Side-chain replacements in a minibinder against a hemerythrin domain

The target was a hemerythrin metal-binding domain protein from Gammaproteobacteria: MIAWSSAFEIGIPVIDKQHQRIIEYINRVEQLKCESSNREQTSEILAMLVDYTLSHFEFEEALMEEAGYRELEEHQLTHRAFVQQLESLHARFKSGEPIASKLAQMLMHWLLEHIKEDDSSYAPIVKENILGQEPDYHLNWVQQMSQRIFRH

The starting design was a minibinder of 71 residues: DRARFLREVLQFFARLGGLFFSRVRRRFRRFSGDDDEEAARERRRRYRRPQELFFEFFREFFLQFLRLAAQ

The predicted pose of the binder on its target:
Amino acid sequence: MIAWSSAFEIGIPVIDKQHQRIIEYINRVEQLKCESSNREQTSEILAMLVDYTLSHFEFEEALMEEAGYRELEEHQLTHRAFVQQLESLHARFKSGEPIASKLAQMLMHWLLEHIKEDDSSYAPIVKENILGQEPDYHLNWVQQMSQRIFRH
Amino acid sequence: DRARFLREVLQFFARLGGLFFSRVRRRFRRFSGDDDEEAARERRRRYRRPQELFFEFFREFFLQFLRLAAQ
């Protein structure tokens, strides 16, 4: 089980909350395994984890497009490659294989590398173009608004 | 002026929301191409509500915008 830490933040509050939510789903899967929970509860949490992760990628891609990030297509390829792995393991779990912990551990490992990549790739561009590192007056008040809204 | 400010905030979130909703809908269209009728029903019940995902990811944004507009 991994606790959220400010060390995982990339400085885009809405994305940081989504990453934290994914960790919470992973920790719930690990908790059920420790309690010898039935397979039905584990299946429901895994489905929610997969669905949230796919939606998180779609949100990131929309944000990258809105920010004008030039390497969007290349970043999308990394998302698609992982989605294929995630859906494959999820299908194997649904067919009866006892791989819930393997899927959760793979996603946790991948998530930590994904956060590093986000921080070194699109995060500076989003911070500059959406969160108001430009000297444009309109972008500055949008930054303040977005931070207030997305913090809660 | 305040009216221009609120329009610009709304336009920004409409653009982001539109891009997100379009990507979610493309994913659900791929699922609806399944030939297995029973698996397709299960996927539609689980994954066919792009509007719910939109509200989940943008709920706090809508609430904060309404509060700001009421000020």

The site was largely helical, with the target's Tyr52, Phe59, Ala62 and Leu63 lying among the acidic Asp51, Glu58, Glu61, Glu65 and Glu66. Two binder helices lay against it. All structures and effects on binding were computed, and none was measured. Each trial modified the template, meaning the best design up to that point.

In trial 1, Phe61→Met in the binder's second helix raised predicted affinity. The phenylalanine had rested against target Ile149, whereas the methionine found no steady partner. The binder shifted, however: its Arg46 replaced Arg27 in pairing with target Asp51, and its Leu53 and Phe54 gained packing on target Tyr52 and Phe59, respectively, although some other packing was lost. The flexible side chain may have let the helix settle better. This variant became the template.

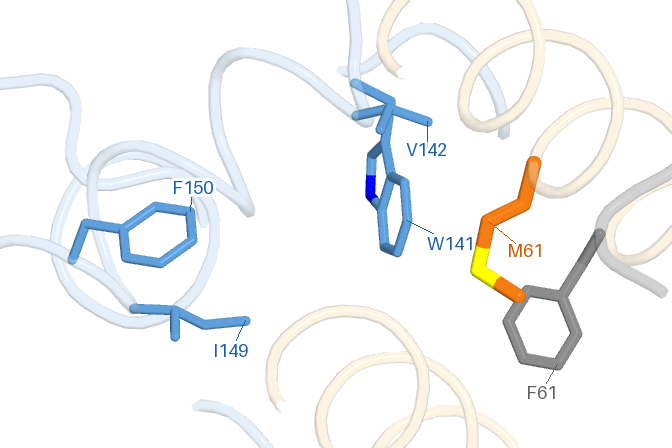
Phe61→Met near target Trp141, Val142, Ile149 and Phe150, with the old side chain gray, the new one orange and target residues blue. Each close-up shows one of several predicted models, with close polar atoms joined by dashes; the description keeps to bonds found in a majority of the models.

Trial 2, Gln51→Glu in the same helix, was far inferior by the score. Neither side chain touched the target steadily, so direct contacts did not explain the result. Elsewhere, target Asp51 returned from binder Arg46 to Arg27, and binder Phe54 and Phe57 lost packing. Added negative charge may have been unwelcome near an acidic surface.

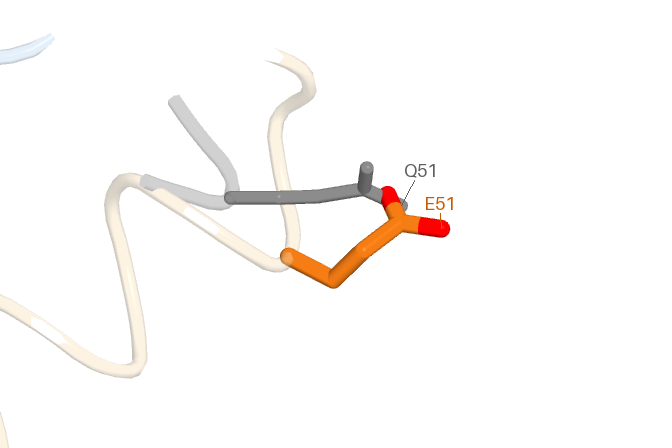
Gln51→Glu, with no target residue close enough to be drawn.

With Phe20→His/Arg26→Ala/Leu68→Arg in trial 3, predicted affinity fell sharply, and the binder could not be placed reliably. In the template, Phe20 of the first helix had lain against target Glu58 and Phe59, Leu68 had met target Val142, and Arg26 had lacked a steady partner. Two nonpolar contacts were thus exposed to polar replacements at once, and neither could be singled out.

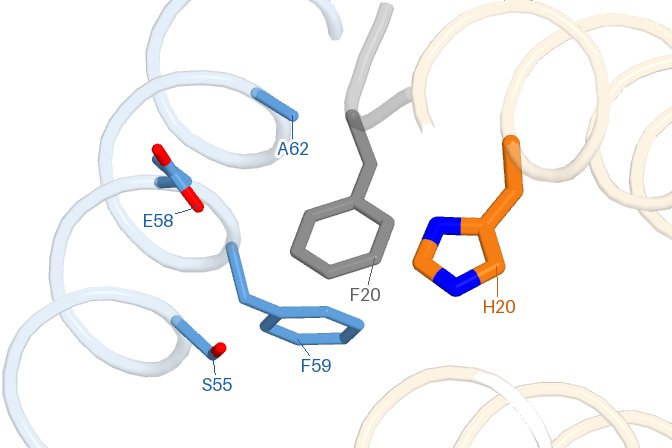
Phe20→His laid onto the template's pose, with target Ser55, Glu58, Phe59 and Ala62.

Trial 4 combined Val24→Tyr/Pro50→Tyr/Leu53→Ser and proved far inferior by the score, again without a dependable binding mode. Val24 had touched target Glu58, Pro50 had grazed target Ser55, and Leu53 had nestled among target Gln18, Tyr52, Ser55 and Phe59. Crowding by the tyrosines and loss of the leucine's nonpolar surface were both plausible causes.

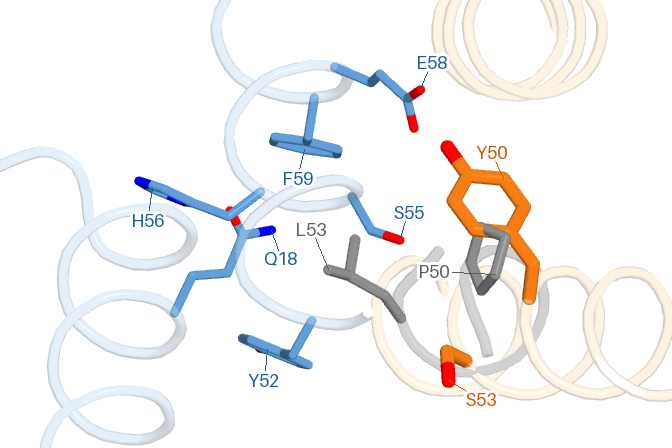
Leu53→Ser and Pro50→Tyr laid onto the template's pose, with target Gln18, Tyr52, Ser55, His56, Glu58 and Phe59.

Leu53→Asn alone, in trial 5, lowered predicted affinity greatly. The asparagine kept none of the leucine's steady contacts, the binder moved, and its Arg46 salt bridge and some packing by Phe54 and Phe57 disappeared. Since the two side chains are similar in size, the result suggested that this spot beside the target's aromatic rings needed a nonpolar occupant.

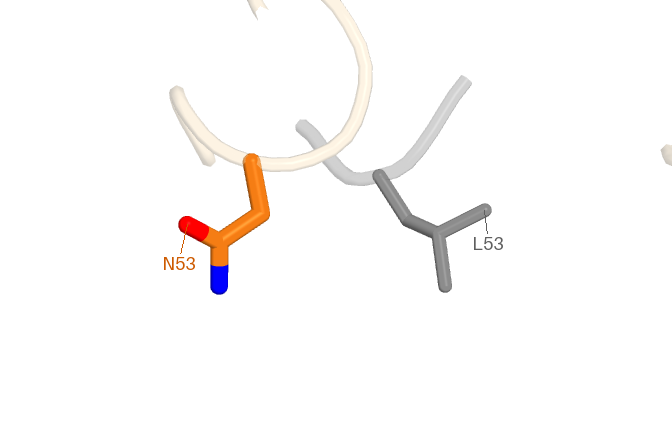
Leu53→Asn with the old binder laid onto the new pose, where no target residue is close enough to be drawn.

Trial 6 introduced Asp1→Ser/Phe57→Trp/Glu60→Ile and was superior by the score. Phe57 had contacted target Val14 and Phe59; the tryptophan kept both, extended to Gln18, Tyr52 and Ser55, and formed a hydrogen bond with Tyr52. Ile60 gave up the glutamate's salt bridge to target Lys17 but packed against that residue and Val14. Ser1 merely brushed target Ile149. Binder Met61 now reached target Phe59, while binder Leu68 loosened from target Val142. Broader packing probably helped, though no replacement was tested alone. All three entered the template.

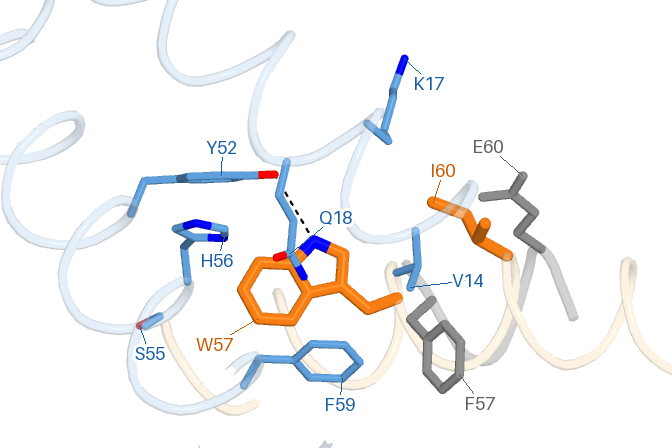
Phe57→Trp and Glu60→Ile with target Val14, Lys17, Gln18, Tyr52, Ser55, His56 and Phe59.

Predicted affinity dropped steeply in trial 7, with Phe20→His/Arg46→Leu/Leu53→Asn, and no reliable complex emerged. Phe20 had covered target Ser55, Glu58 and Phe59, Arg46 had paired with target Asp51, and Leu53 had leaned on target Tyr52. The asparagine had already been costly in the previous template, but the other replacements could have added to the loss.

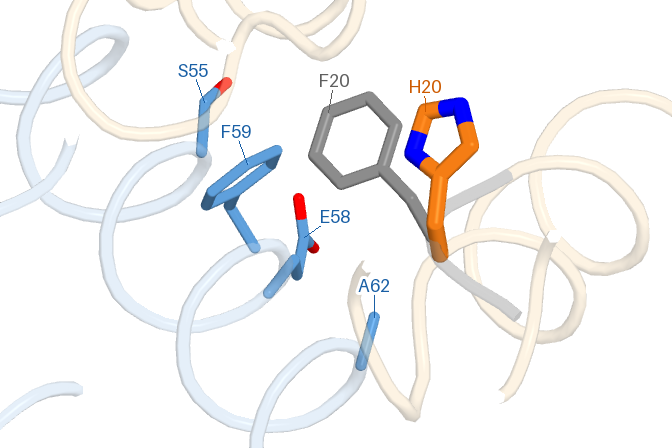
Phe20→His laid onto the template's pose, beside target Ser55, Glu58, Phe59 and Ala62.

In trial 8, Arg2→Ala/Glu8→Gly/Leu68→Arg left predicted affinity essentially unchanged. Binder positions 2 and 8 had no steady target contact before or after. Leu68 had only skimmed target Leu131, Val142 and Gln143, and the arginine donated a hydrogen bond to the Leu131 backbone, while binder Met61 lost its contact with target Phe59. These peripheral changes brought no net benefit, and the template was kept.

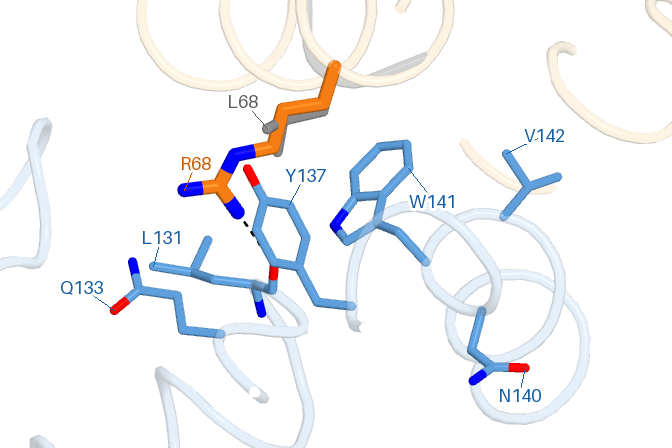
Leu68→Arg with target Leu131, Gln133, Tyr137, Asn140, Trp141 and Val142.

Trial 9 isolated Phe20→His, which was far inferior by the score and left the binder's placement uncertain. Histidine retains a flat ring but is smaller and more polar, so it was probably a poor cover for target Phe59 and the adjacent Ser55 and Glu58. This replacement alone could have accounted for the losses in trials 3 and 7.

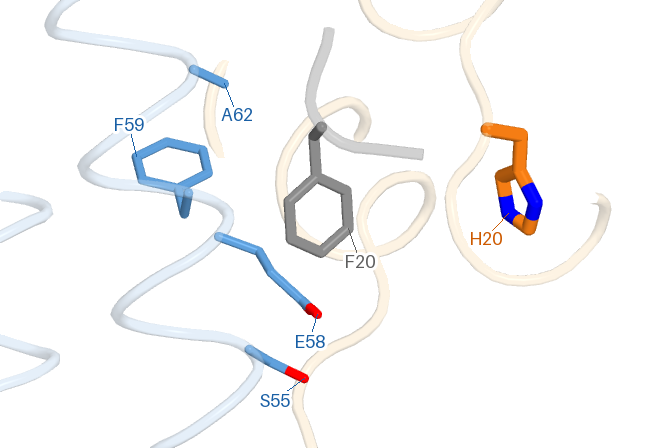
The single replacement Phe20→His laid onto the template's pose, with target Ser55, Glu58, Phe59 and Ala62.

Arg46→Leu/Arg49→Gln/Leu68→Arg, in trial 10, caused a large fall in predicted affinity. Leu46 could not maintain the salt bridge to target Asp51, and Arg68 had no steady partner. Gln49 preserved the arginine's hydrogen bond to target Tyr25, added another to the target's Met48 backbone and touched its Tyr52. Yet the binder shifted, and its Trp57 lost hold of target Gln18 and Tyr52. The new local contacts apparently could not offset these losses, though the responsible replacement was not isolated.

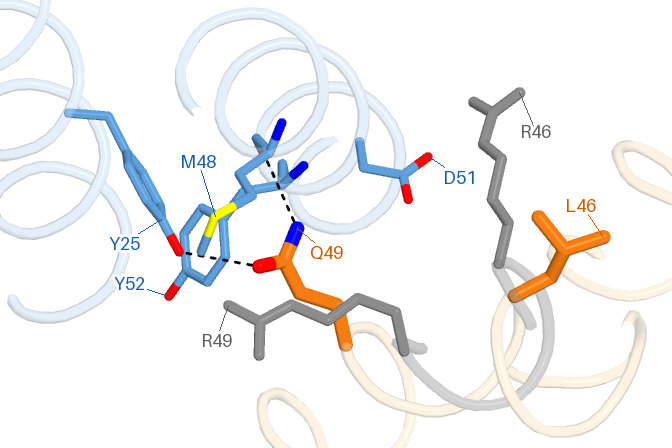
Arg49→Gln and Arg46→Leu with target Tyr25, Met48, Asp51 and Tyr52.

For trial 11 the replacements were Phe20→His/Arg45→Lys/Leu68→Arg, and the variant was far inferior by the score, with no trustworthy pose. Arg45 had made no steady target contact, and Leu68 only glancing ones. Disturbed packing between binder position 20 and target Phe59 was the likeliest explanation, given trial 9.

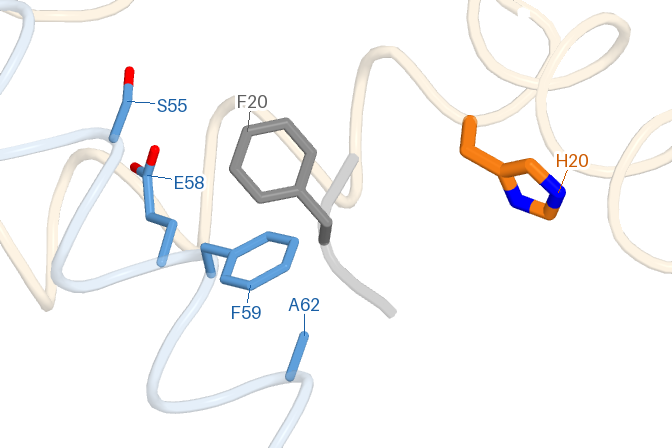
Phe20→His laid onto the template's pose, near target Ser55, Glu58, Phe59 and Ala62.

Leu68→Arg by itself, in trial 12, was about level with the template by the score and was not adopted. Like the leucine, the arginine made only light contact, here with target Leu131, Gly132 and Gln133, and binder Met61 again left target Phe59. Position 68 appeared to be a tolerant edge, making this replacement an unlikely main cause of the earlier large losses.

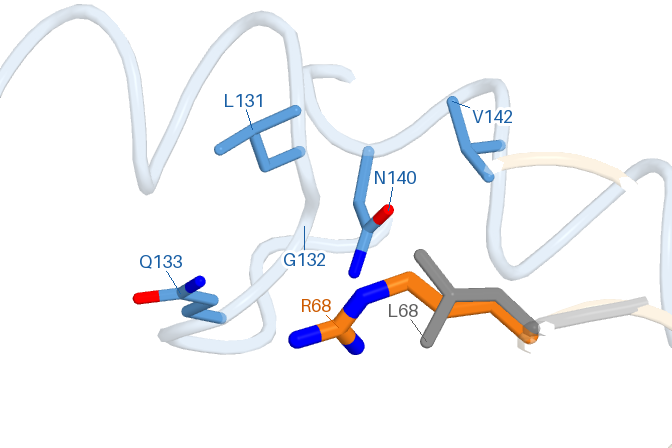
Leu68→Arg with target Leu131, Gly132, Gln133, Asn140 and Val142.

In trial 13, Arg23→Ile sent predicted affinity far down, and the complex could no longer be modelled with confidence. This first-helix arginine had lain along target Glu58 and Glu61 and formed salt bridges with Glu61 and Glu65. Isoleucine has neither its reach nor its charge, and presumably left that acidic patch without a suitable partner.

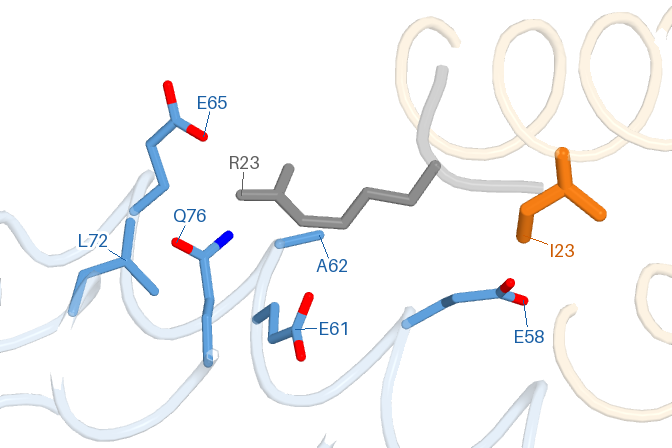
Arg23→Ile laid onto the template's pose, with target Glu58, Glu61, Ala62, Glu65, Leu72 and Gln76.

Trial 14, Leu53→Met/Trp57→Gln/Gln71→Arg, was inferior by the score. Met53 reached beyond target Tyr52 to Gln18, Ser55 and Phe59. Gln57 still touched target Val14, Gln18 and Phe59 but lacked the tryptophan's contacts with Ser55 and Tyr52, including the hydrogen bond. Position 71 remained without a partner, and binder Ile60, Met61 and Gln64 each lost packing. Removal of the large ring may have outweighed the methionine's gains, although the effects were not separated.

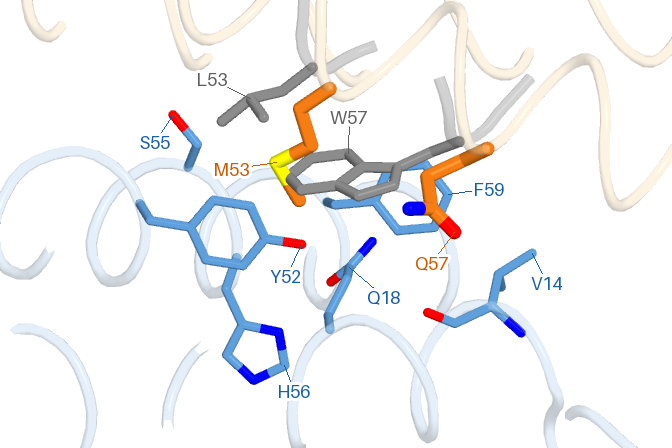
Trp57→Gln and Leu53→Met with target Val14, Gln18, Tyr52, Ser55, His56 and Phe59.

Predicted affinity held roughly steady with Phe13→Leu in trial 15. Neither side chain at this first-helix position engaged the target steadily, which was consistent with the tolerance of a smaller nonpolar residue. Binder Arg4 came near the like-charged target Arg148 without evident net cost. The template stayed as it was.

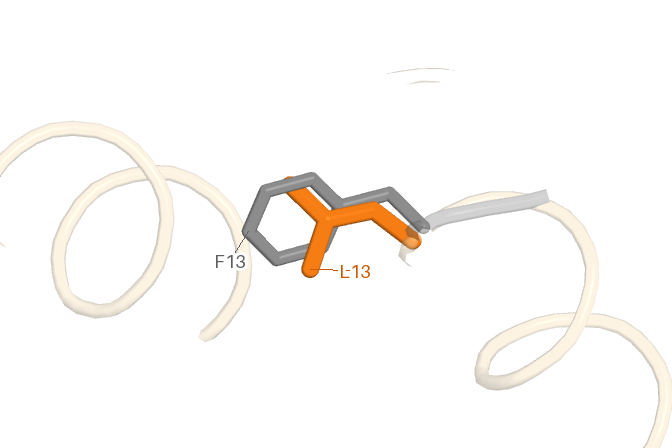
Phe13→Leu, with no target residue near enough to be drawn.

Trial 16 brought Arg2→Ala/Leu19→Lys/Phe20→Trp, and predicted affinity fell heavily, with no well-defined pose. Arg2 had been free of steady target contacts, but Leu19 had packed against target Ala62, Glu65 and Glu66. Lysine might have complemented those glutamates while covering the alanine poorly, and tryptophan might have been too bulky for the place Phe20 had filled. The trial could not distinguish these possibilities.

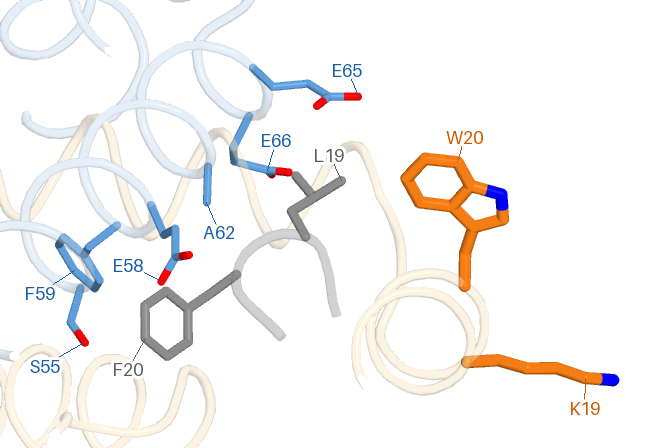
Phe20→Trp and Leu19→Lys laid onto the template's pose, with target Ser55, Glu58, Phe59, Ala62, Glu65 and Glu66.

The best design was that of trial 6, carrying Asp1→Ser/Phe57→Trp/Glu60→Ile/Phe61→Met. It was far superior to the start by the score, and its interface was predicted with confidence.

Its sequence was: SRARFLREVLQFFARLGGLFFSRVRRRFRRFSGDDDEEAARERRRRYRRPQELFFEWFRIMFLQFLRLAAQ

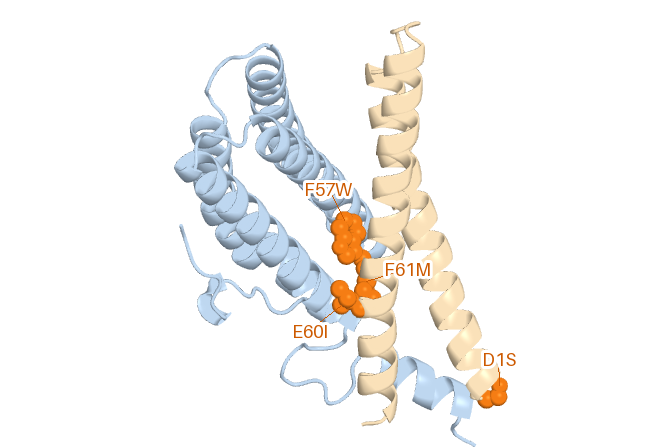
The whole final complex, with the target pale blue, the binder pale orange and side chains that differ from the start as orange spheres.

The predictions favored a nonpolar core over target Phe59, Tyr52 and Val14. Single replacements supported phenylalanine at binder position 20, leucine at 53 and methionine over phenylalanine at 61. Tryptophan at 57 and isoleucine at 60 were favored as part of a group. Binder Leu16, Leu19 and Phe54 completed this core in the model, though none was varied alone.

Around the core, the predictions favored arginines facing the target's acids, most clearly binder Arg23 against target Glu61 and Glu65. Binder Arg15, Arg27 and Arg46 made similar modelled pairs with target Glu66, Glu58 and Asp51, respectively. Binder positions 13 and 68 tolerated the replacements tried. The changes to avoid were a polar side chain at 20 or 53, loss of the long cationic side chain at 23 and, for reasons the contacts left unclear, glutamate at binder position 51.